Q: What is the target, and where does the binder sit?

A: It is a DUF4377 domain-containing protein from Hymenobacter, possibly just one domain of it. A 70-residue, three-helix minibinder lies against a site made mostly of loops around a short helical stretch. Every structure and outcome here is a computed prediction, not a laboratory measurement.

Q: The target sequence is: MKAIPLLALATVSLLTVSSSCHKKEDVSPASDLTSGRLVKLETTLDGTGQNPRPRWRIDVTPLSLAGYQGTLYQQVKTFSLPATADYQVGQTITFHYQLVPYAQQTPWKTQYEWLAVPAMPPGATALPEITLTDTSK

The starting binder is: SLEEIVEEYSIEEILERLMKIYLYLEILFEWREEVEEGSEEYEIIETDIKDYKTRFRFLLKLYRRKKAQQ

How do they meet?

A: Binder helix 3 runs past target Y102, K109, W114 and the G47 loop, helix 2 meets target V117 and P118, and helix 1 reaches target Q111. This design is the baseline until a step improves on it, and only improvements carry forward.

Q: After R55→F, in helix 3, how well does the binder bind?

A: Probably far less well. Arginine rests against target W114 and hydrogen-bonds to the backbone of target E113. Phenylalanine's ring cannot donate that bond, which may be why the variant has no reliable placement.

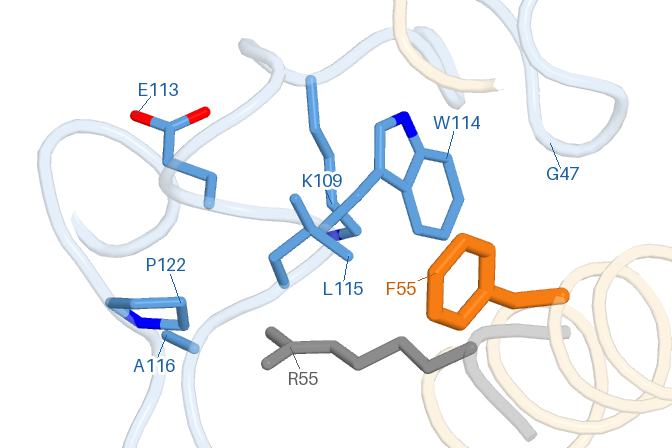
R55→F, with the old side chain gray, the new one orange, and target residues, including E113 and W114, blue. In every panel, a dashed line is a polar contact in that particular model; the text counts only contacts that most of the models share.

Q: Which binds more tightly, the R55→L variant or the baseline?

A: The baseline, by a large predicted margin. Again the binder cannot be placed with confidence. Leucine removes a positive charge near target K109, but a purely hydrophobic side chain seems insufficient here.

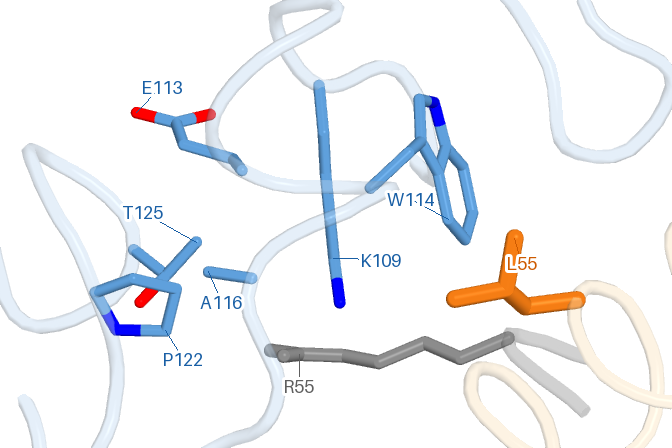
R55→L beside target K109, E113 and W114.

Q: Does R55→N compromise binding?

A: Yes, in the prediction. The binder shifts, and asparagine hydrogen-bonds to target K109 and the backbone of target W114 and A116 instead of E113. Binder S1 gains a backbone hydrogen bond to target Q111, while binder R17 stops packing against target L115. Retaining hydrogen bonds may explain why this costs less than the hydrophobic replacements.

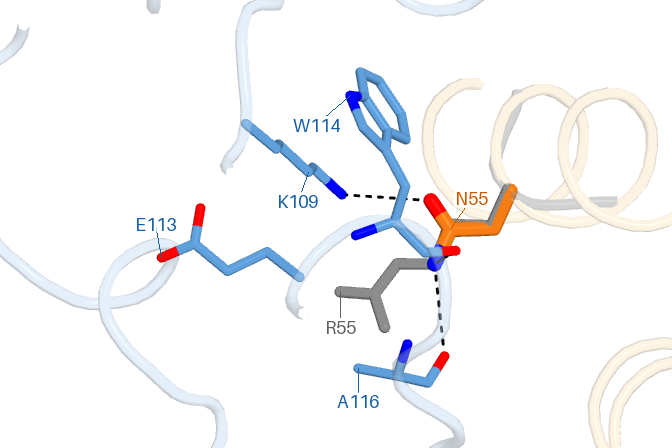
R55→N near target K109, W114 and A116, with the old binder overlaid on the new pose.

Q: Would L2→F, in helix 1, raise or lower binding?

A: Neither; predicted binding stays about the same. Leucine only grazes target G49, and phenylalanine only grazes target T48 and G49, so the larger ring apparently finds little to grip.

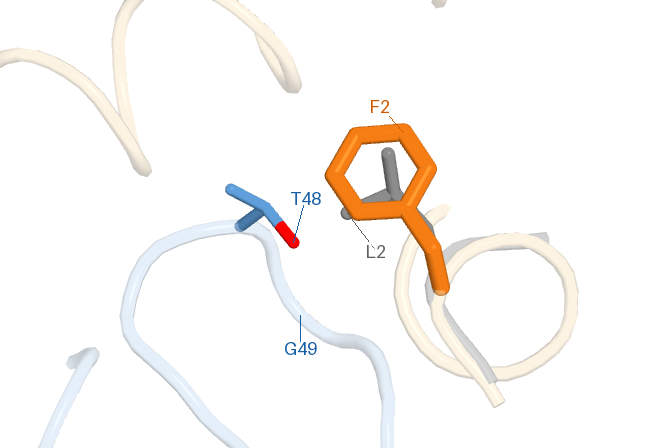
L2→F near target T48 and G49, with the old binder overlaid.

Q: How well does the binder bind after R55→Q?

A: Probably less well. The binder shifts, and glutamine keeps the packing against target W114 while bonding to the backbone of target W114 and A116. Like asparagine, it misses target E113, suggesting that an amide only partly replaces arginine's long reach and hydrogen bonding.

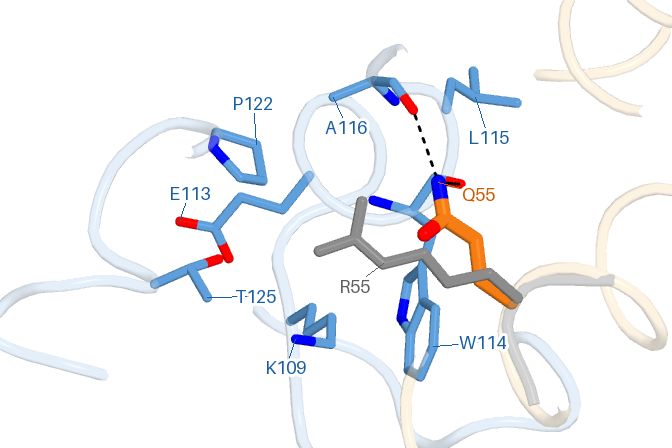
R55→Q beside target E113, W114 and A116.

Q: Compare I44→A, in helix 3, with the baseline: which binds more tightly?

A: The baseline is predicted to, by far. Isoleucine only brushes target Y102, yet with alanine no dependable binding arrangement emerges. That light contact does not explain so large a loss.

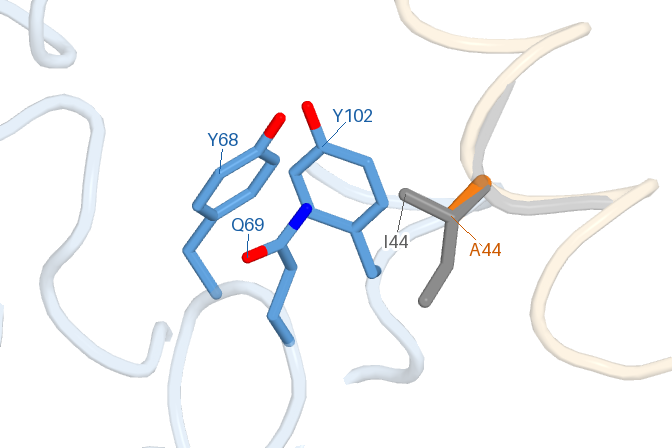
I44→A overlaid on the earlier pose, near target Y68, Q69 and Y102.

Q: Does L23→M, in helix 2, compromise binding?

A: No, it is a predicted improvement and joins the baseline. Neither side chain keeps a contact with the target. Elsewhere, binder I21 moves from target P118 to V117, binder I44 settles against target Y102, and binder R17 loses its packing against target L115. Flexible methionine may act indirectly by adjusting how the helices sit.

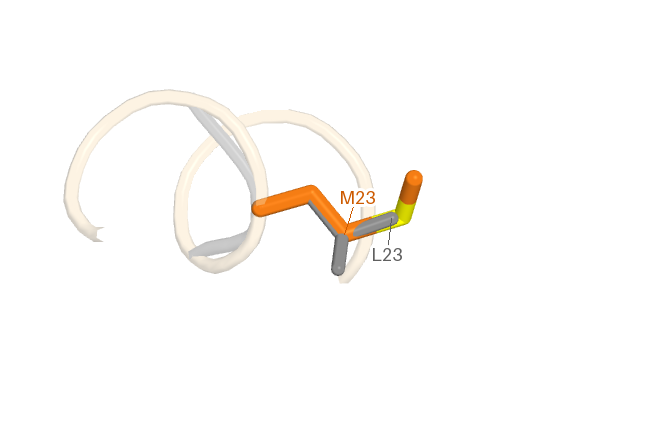
L23→M with the old binder overlaid and no target residue close enough to draw.

Q: Would Y9→L, in the loop after helix 1, raise or lower binding?

A: Lower it, the prediction says. Both residues lean on target L115, but binder K20 and I21 slide from target V117 to P118. Tyrosine's broad ring may hold this region in better alignment.

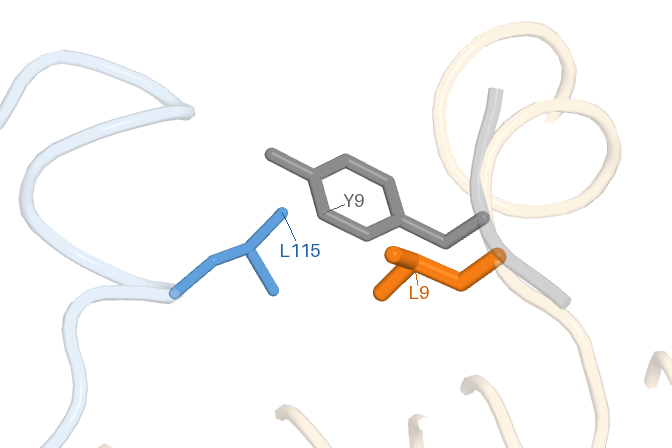
Y9→L beside target L115.

Q: After K61→Y, in helix 3, how well does it bind?

A: Probably far less well. Lysine donates a hydrogen bond to the backbone of target T48, whereas tyrosine finds no lasting partner. Binder I21 also leaves target V117, and binder I44 leaves target Y102, so the damage may go beyond the missing bond.

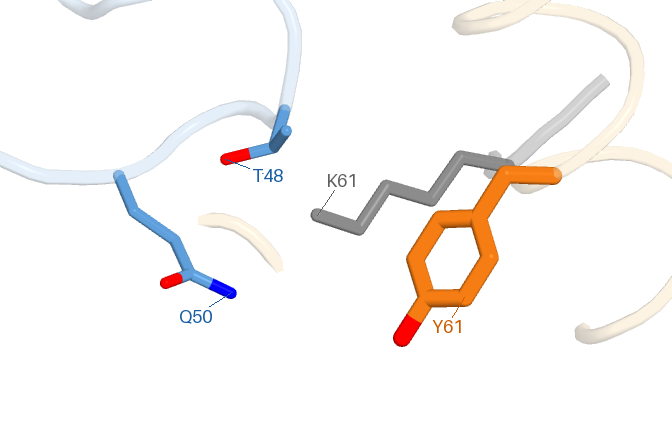
K61→Y near target T48 and Q50.

Q: Which binds more tightly, the I44→E variant or the baseline?

A: The baseline, by a wide computed margin. Isoleucine now lies against target Y68 and Y102, and glutamate trades both for target Q69. A charged carboxylate is presumably a poor partner for those aromatic rings.

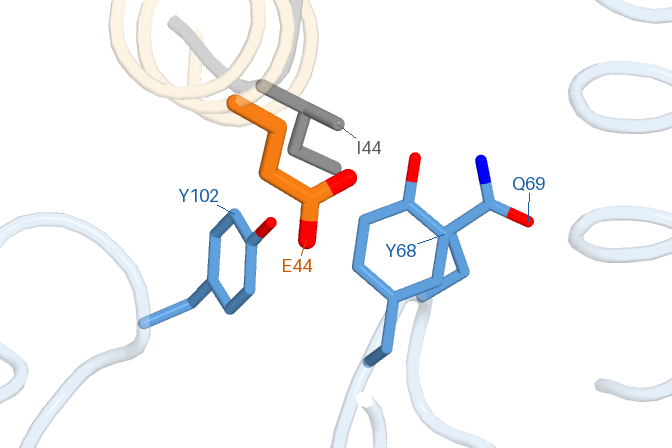
I44→E beside target Y68, Q69 and Y102.

Q: Does I21→D, in helix 2, compromise binding?

A: Yes, it is expected to. The binder shifts, aspartate meets target P118 where isoleucine meets V117, and binder L59 loses target L115. This nonpolar stretch probably offers little compensation for drawing a charge out of water.

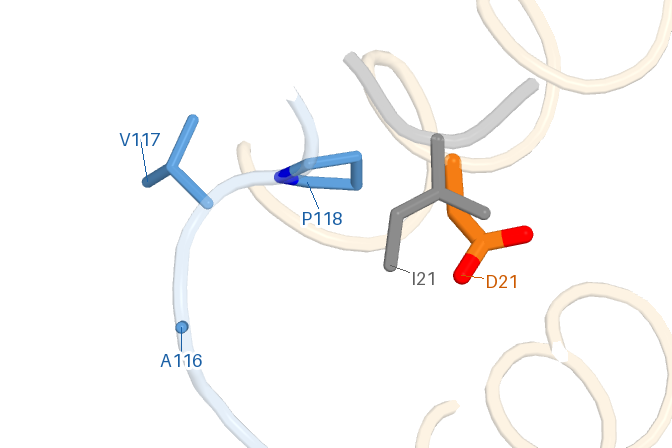
I21→D beside target A116, V117 and P118.

Q: Would D48→F, in helix 3, raise or lower binding?

A: Lower it sharply, according to the prediction. Aspartate hydrogen-bonds to target Y68 and Y102. Phenylalanine touches both and reaches target P121 and P122, but the bonds vanish and the binder moves. Added hydrophobic contact apparently cannot replace that polar anchor.

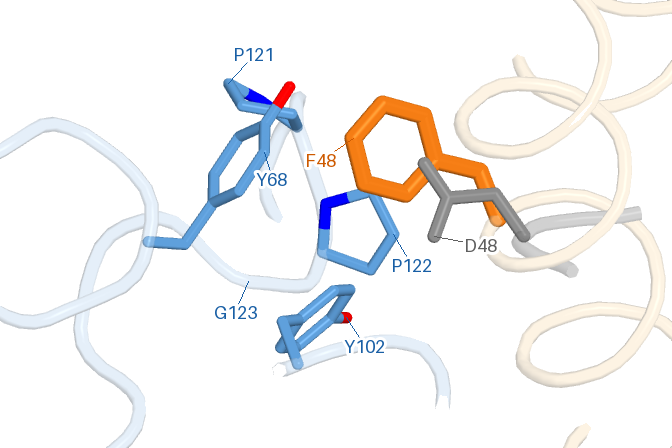
D48→F near target Y68, Y102, P121 and P122, with the old binder overlaid.

Q: How well does it bind after T54→Q, also in helix 3?

A: Probably better, so the mutation joins L23→M in the baseline. Threonine touches target G47 and W114; glutamine keeps only W114, while binder F58 moves from target T48 to G47. The longer, unbranched side chain may let that ring sit better. Binder I44 loses target Y102 and binder K61 loses its bond to target T48, so neither contact seems indispensable.

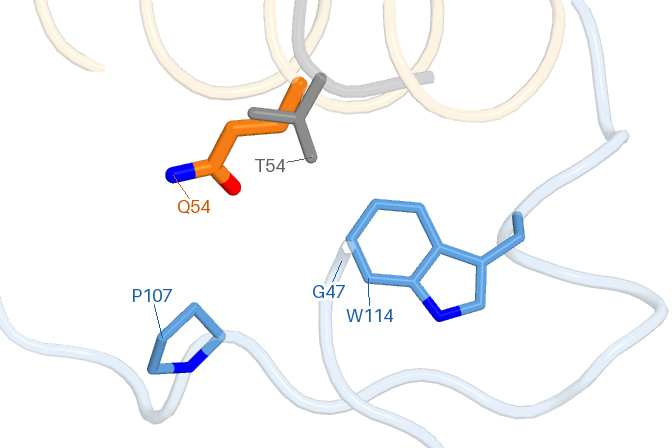
T54→Q beside target G47, P107 and W114.

Q: Compare R55→F with this new baseline: which binds more tightly?

A: The baseline is predicted to bind far more tightly. Arginine now bonds to the backbone of target A116 as well as E113. Phenylalanine can do neither, and the binder's placement again becomes uncertain.

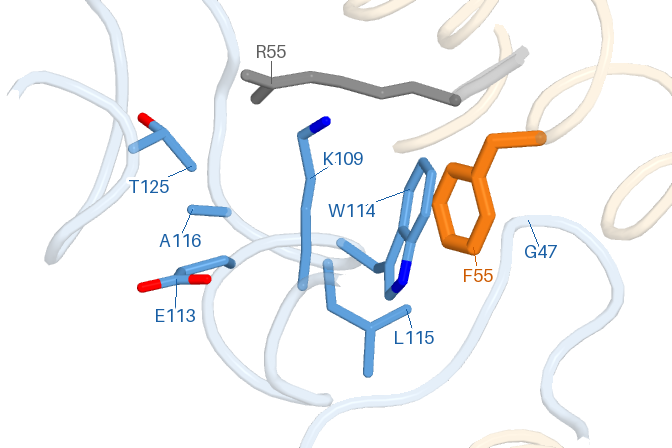
R55→F beside target E113, W114 and A116.

Q: Does I5→V, in helix 1, compromise binding?

A: Yes, the predicted loss is large. Valine touches target Q111 and L115 just as isoleucine does, and binder K61 even regains its bond to target T48. The shorter side chain may fit less snugly, but the contacts do not account for the drop.

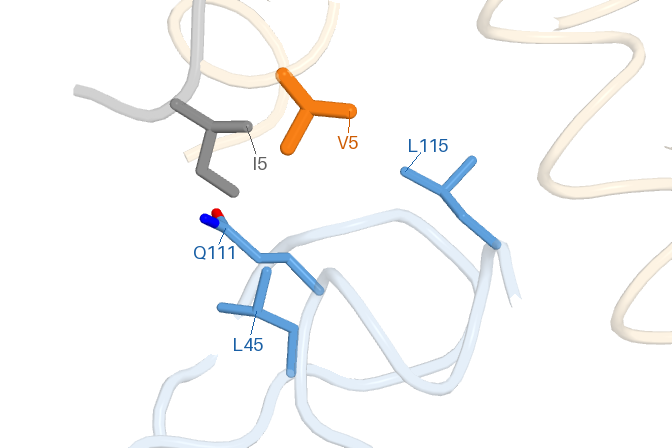
I5→V beside target L45, Q111 and L115.

Q: Would R17→K, in helix 2, raise or lower binding?

A: It is expected to lower it greatly. Lysine keeps arginine's hydrogen bond to the backbone of target L115 and its contact with target V117, but loses target M120. Binder I21 also parts from target V117. Since the charge is unchanged, arginine's length and flat tip probably matter.

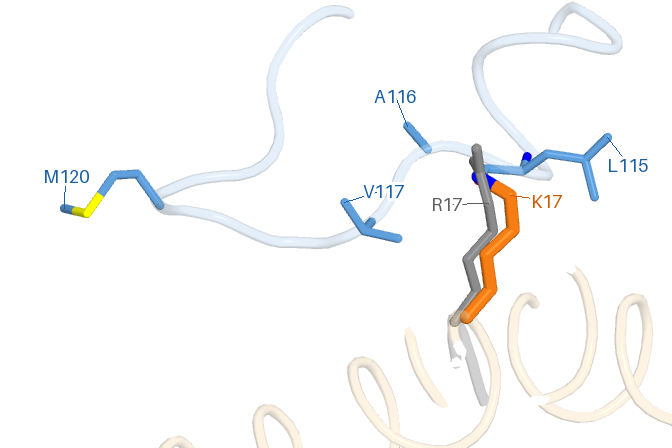
R17→K beside target L115, V117 and M120.

Q: After F29→K, in helix 2, how well does it bind?

A: Probably about as well as before, so the baseline stays. Neither residue consistently touches the target, which may be why such different chemistry is tolerated.

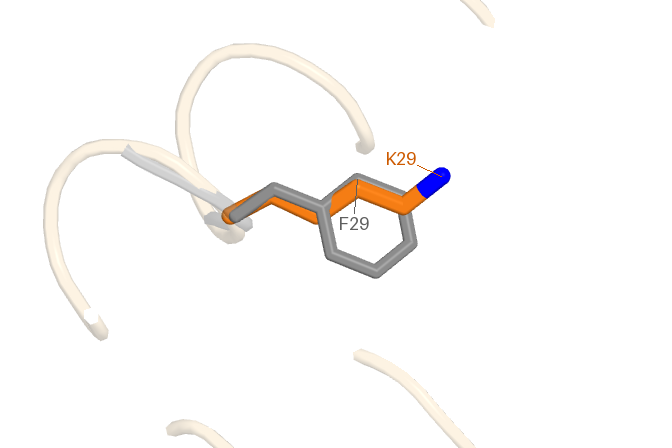
F29→K, with no target residue close enough to draw.

Q: Which binds more tightly, the baseline or I27→Y, in the same helix?

A: Neither; they look equivalent in the prediction. Neither side chain engages the target steadily. Binder I44 picks up target Q69 and binder D48 loses its packing against target Y102, with no apparent net effect.

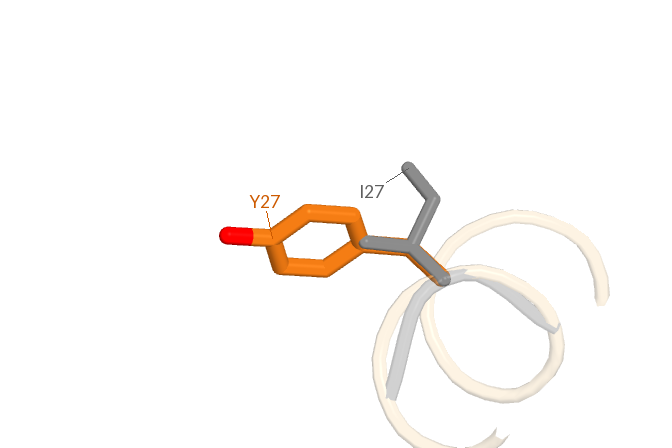
I27→Y with the old binder overlaid and no target residue close enough to draw.

Q: Does E8→D, in helix 1, compromise binding?

A: Yes, modelled binding weakens. Glutamate hydrogen-bonds to target Q111, which the shorter aspartate scarcely reaches, and binder I21 loses target V117. A new backbone bond between binder L2 and target G49 apparently fails to compensate.

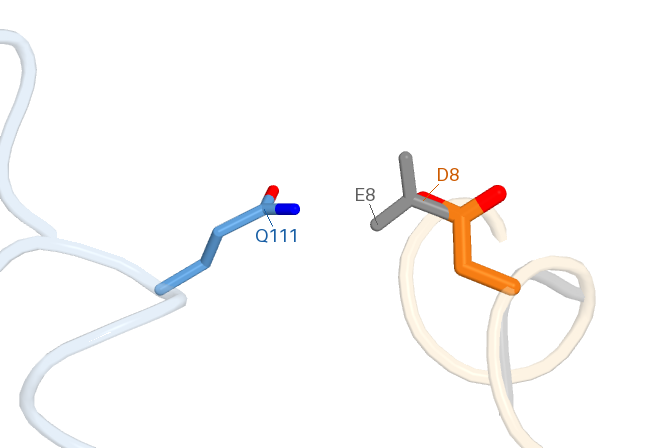
E8→D near target Q111, with the old binder overlaid.

Q: Which design comes out best overall?

A: The one carrying L23→M + T54→Q. It is predicted to bind far better than the start, with a confidently modelled interface. Its sequence is: SLEEIVEEYSIEEILERLMKIYMYLEILFEWREEVEEGSEEYEIIETDIKDYKQRFRFLLKLYRRKKAQQ

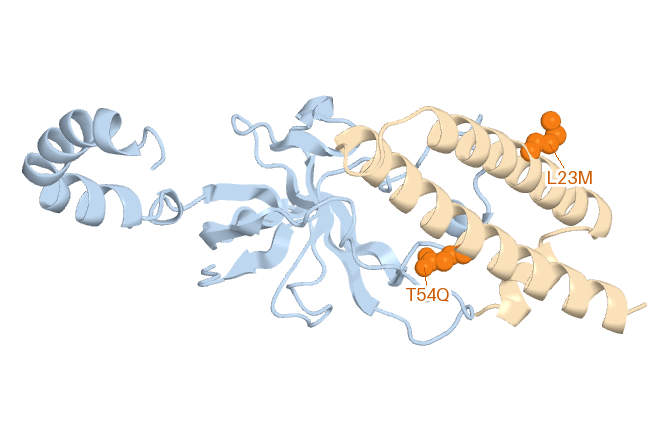
The whole complex, with the target pale blue, the binder pale orange, and binder M23 and Q54 as orange spheres.

Q: What does this target want from a binder?

A: The predictions favor well-placed hydrogen bonds around a hydrophobic patch. On the binder, that means arginines at 55 and 17 reaching the target backbone from E113 to A116, aspartate at 48 for target Y68 and Y102, and glutamate at 8 for target Q111. For packing, they favor binder I5 and Y9 against target L115, binder I21 against target V117, and isoleucine at 44 near the target tyrosines.

They also prefer binder methionine at 23, glutamine at 54, and lysine over tyrosine at 61. Binder D51 forms a salt bridge with target K109, and binder F58 covers target W114 and L115, though no step tests either. Binder positions 2, 27 and 29 tolerate the replacements tried.

The predictions argue against hydrophobic replacements at binder 48 and 55, amides at 55, negative charges at 21 and 44, and smaller side chains at 5, 8, 9, 17 and 44, even when the swap looks conservative.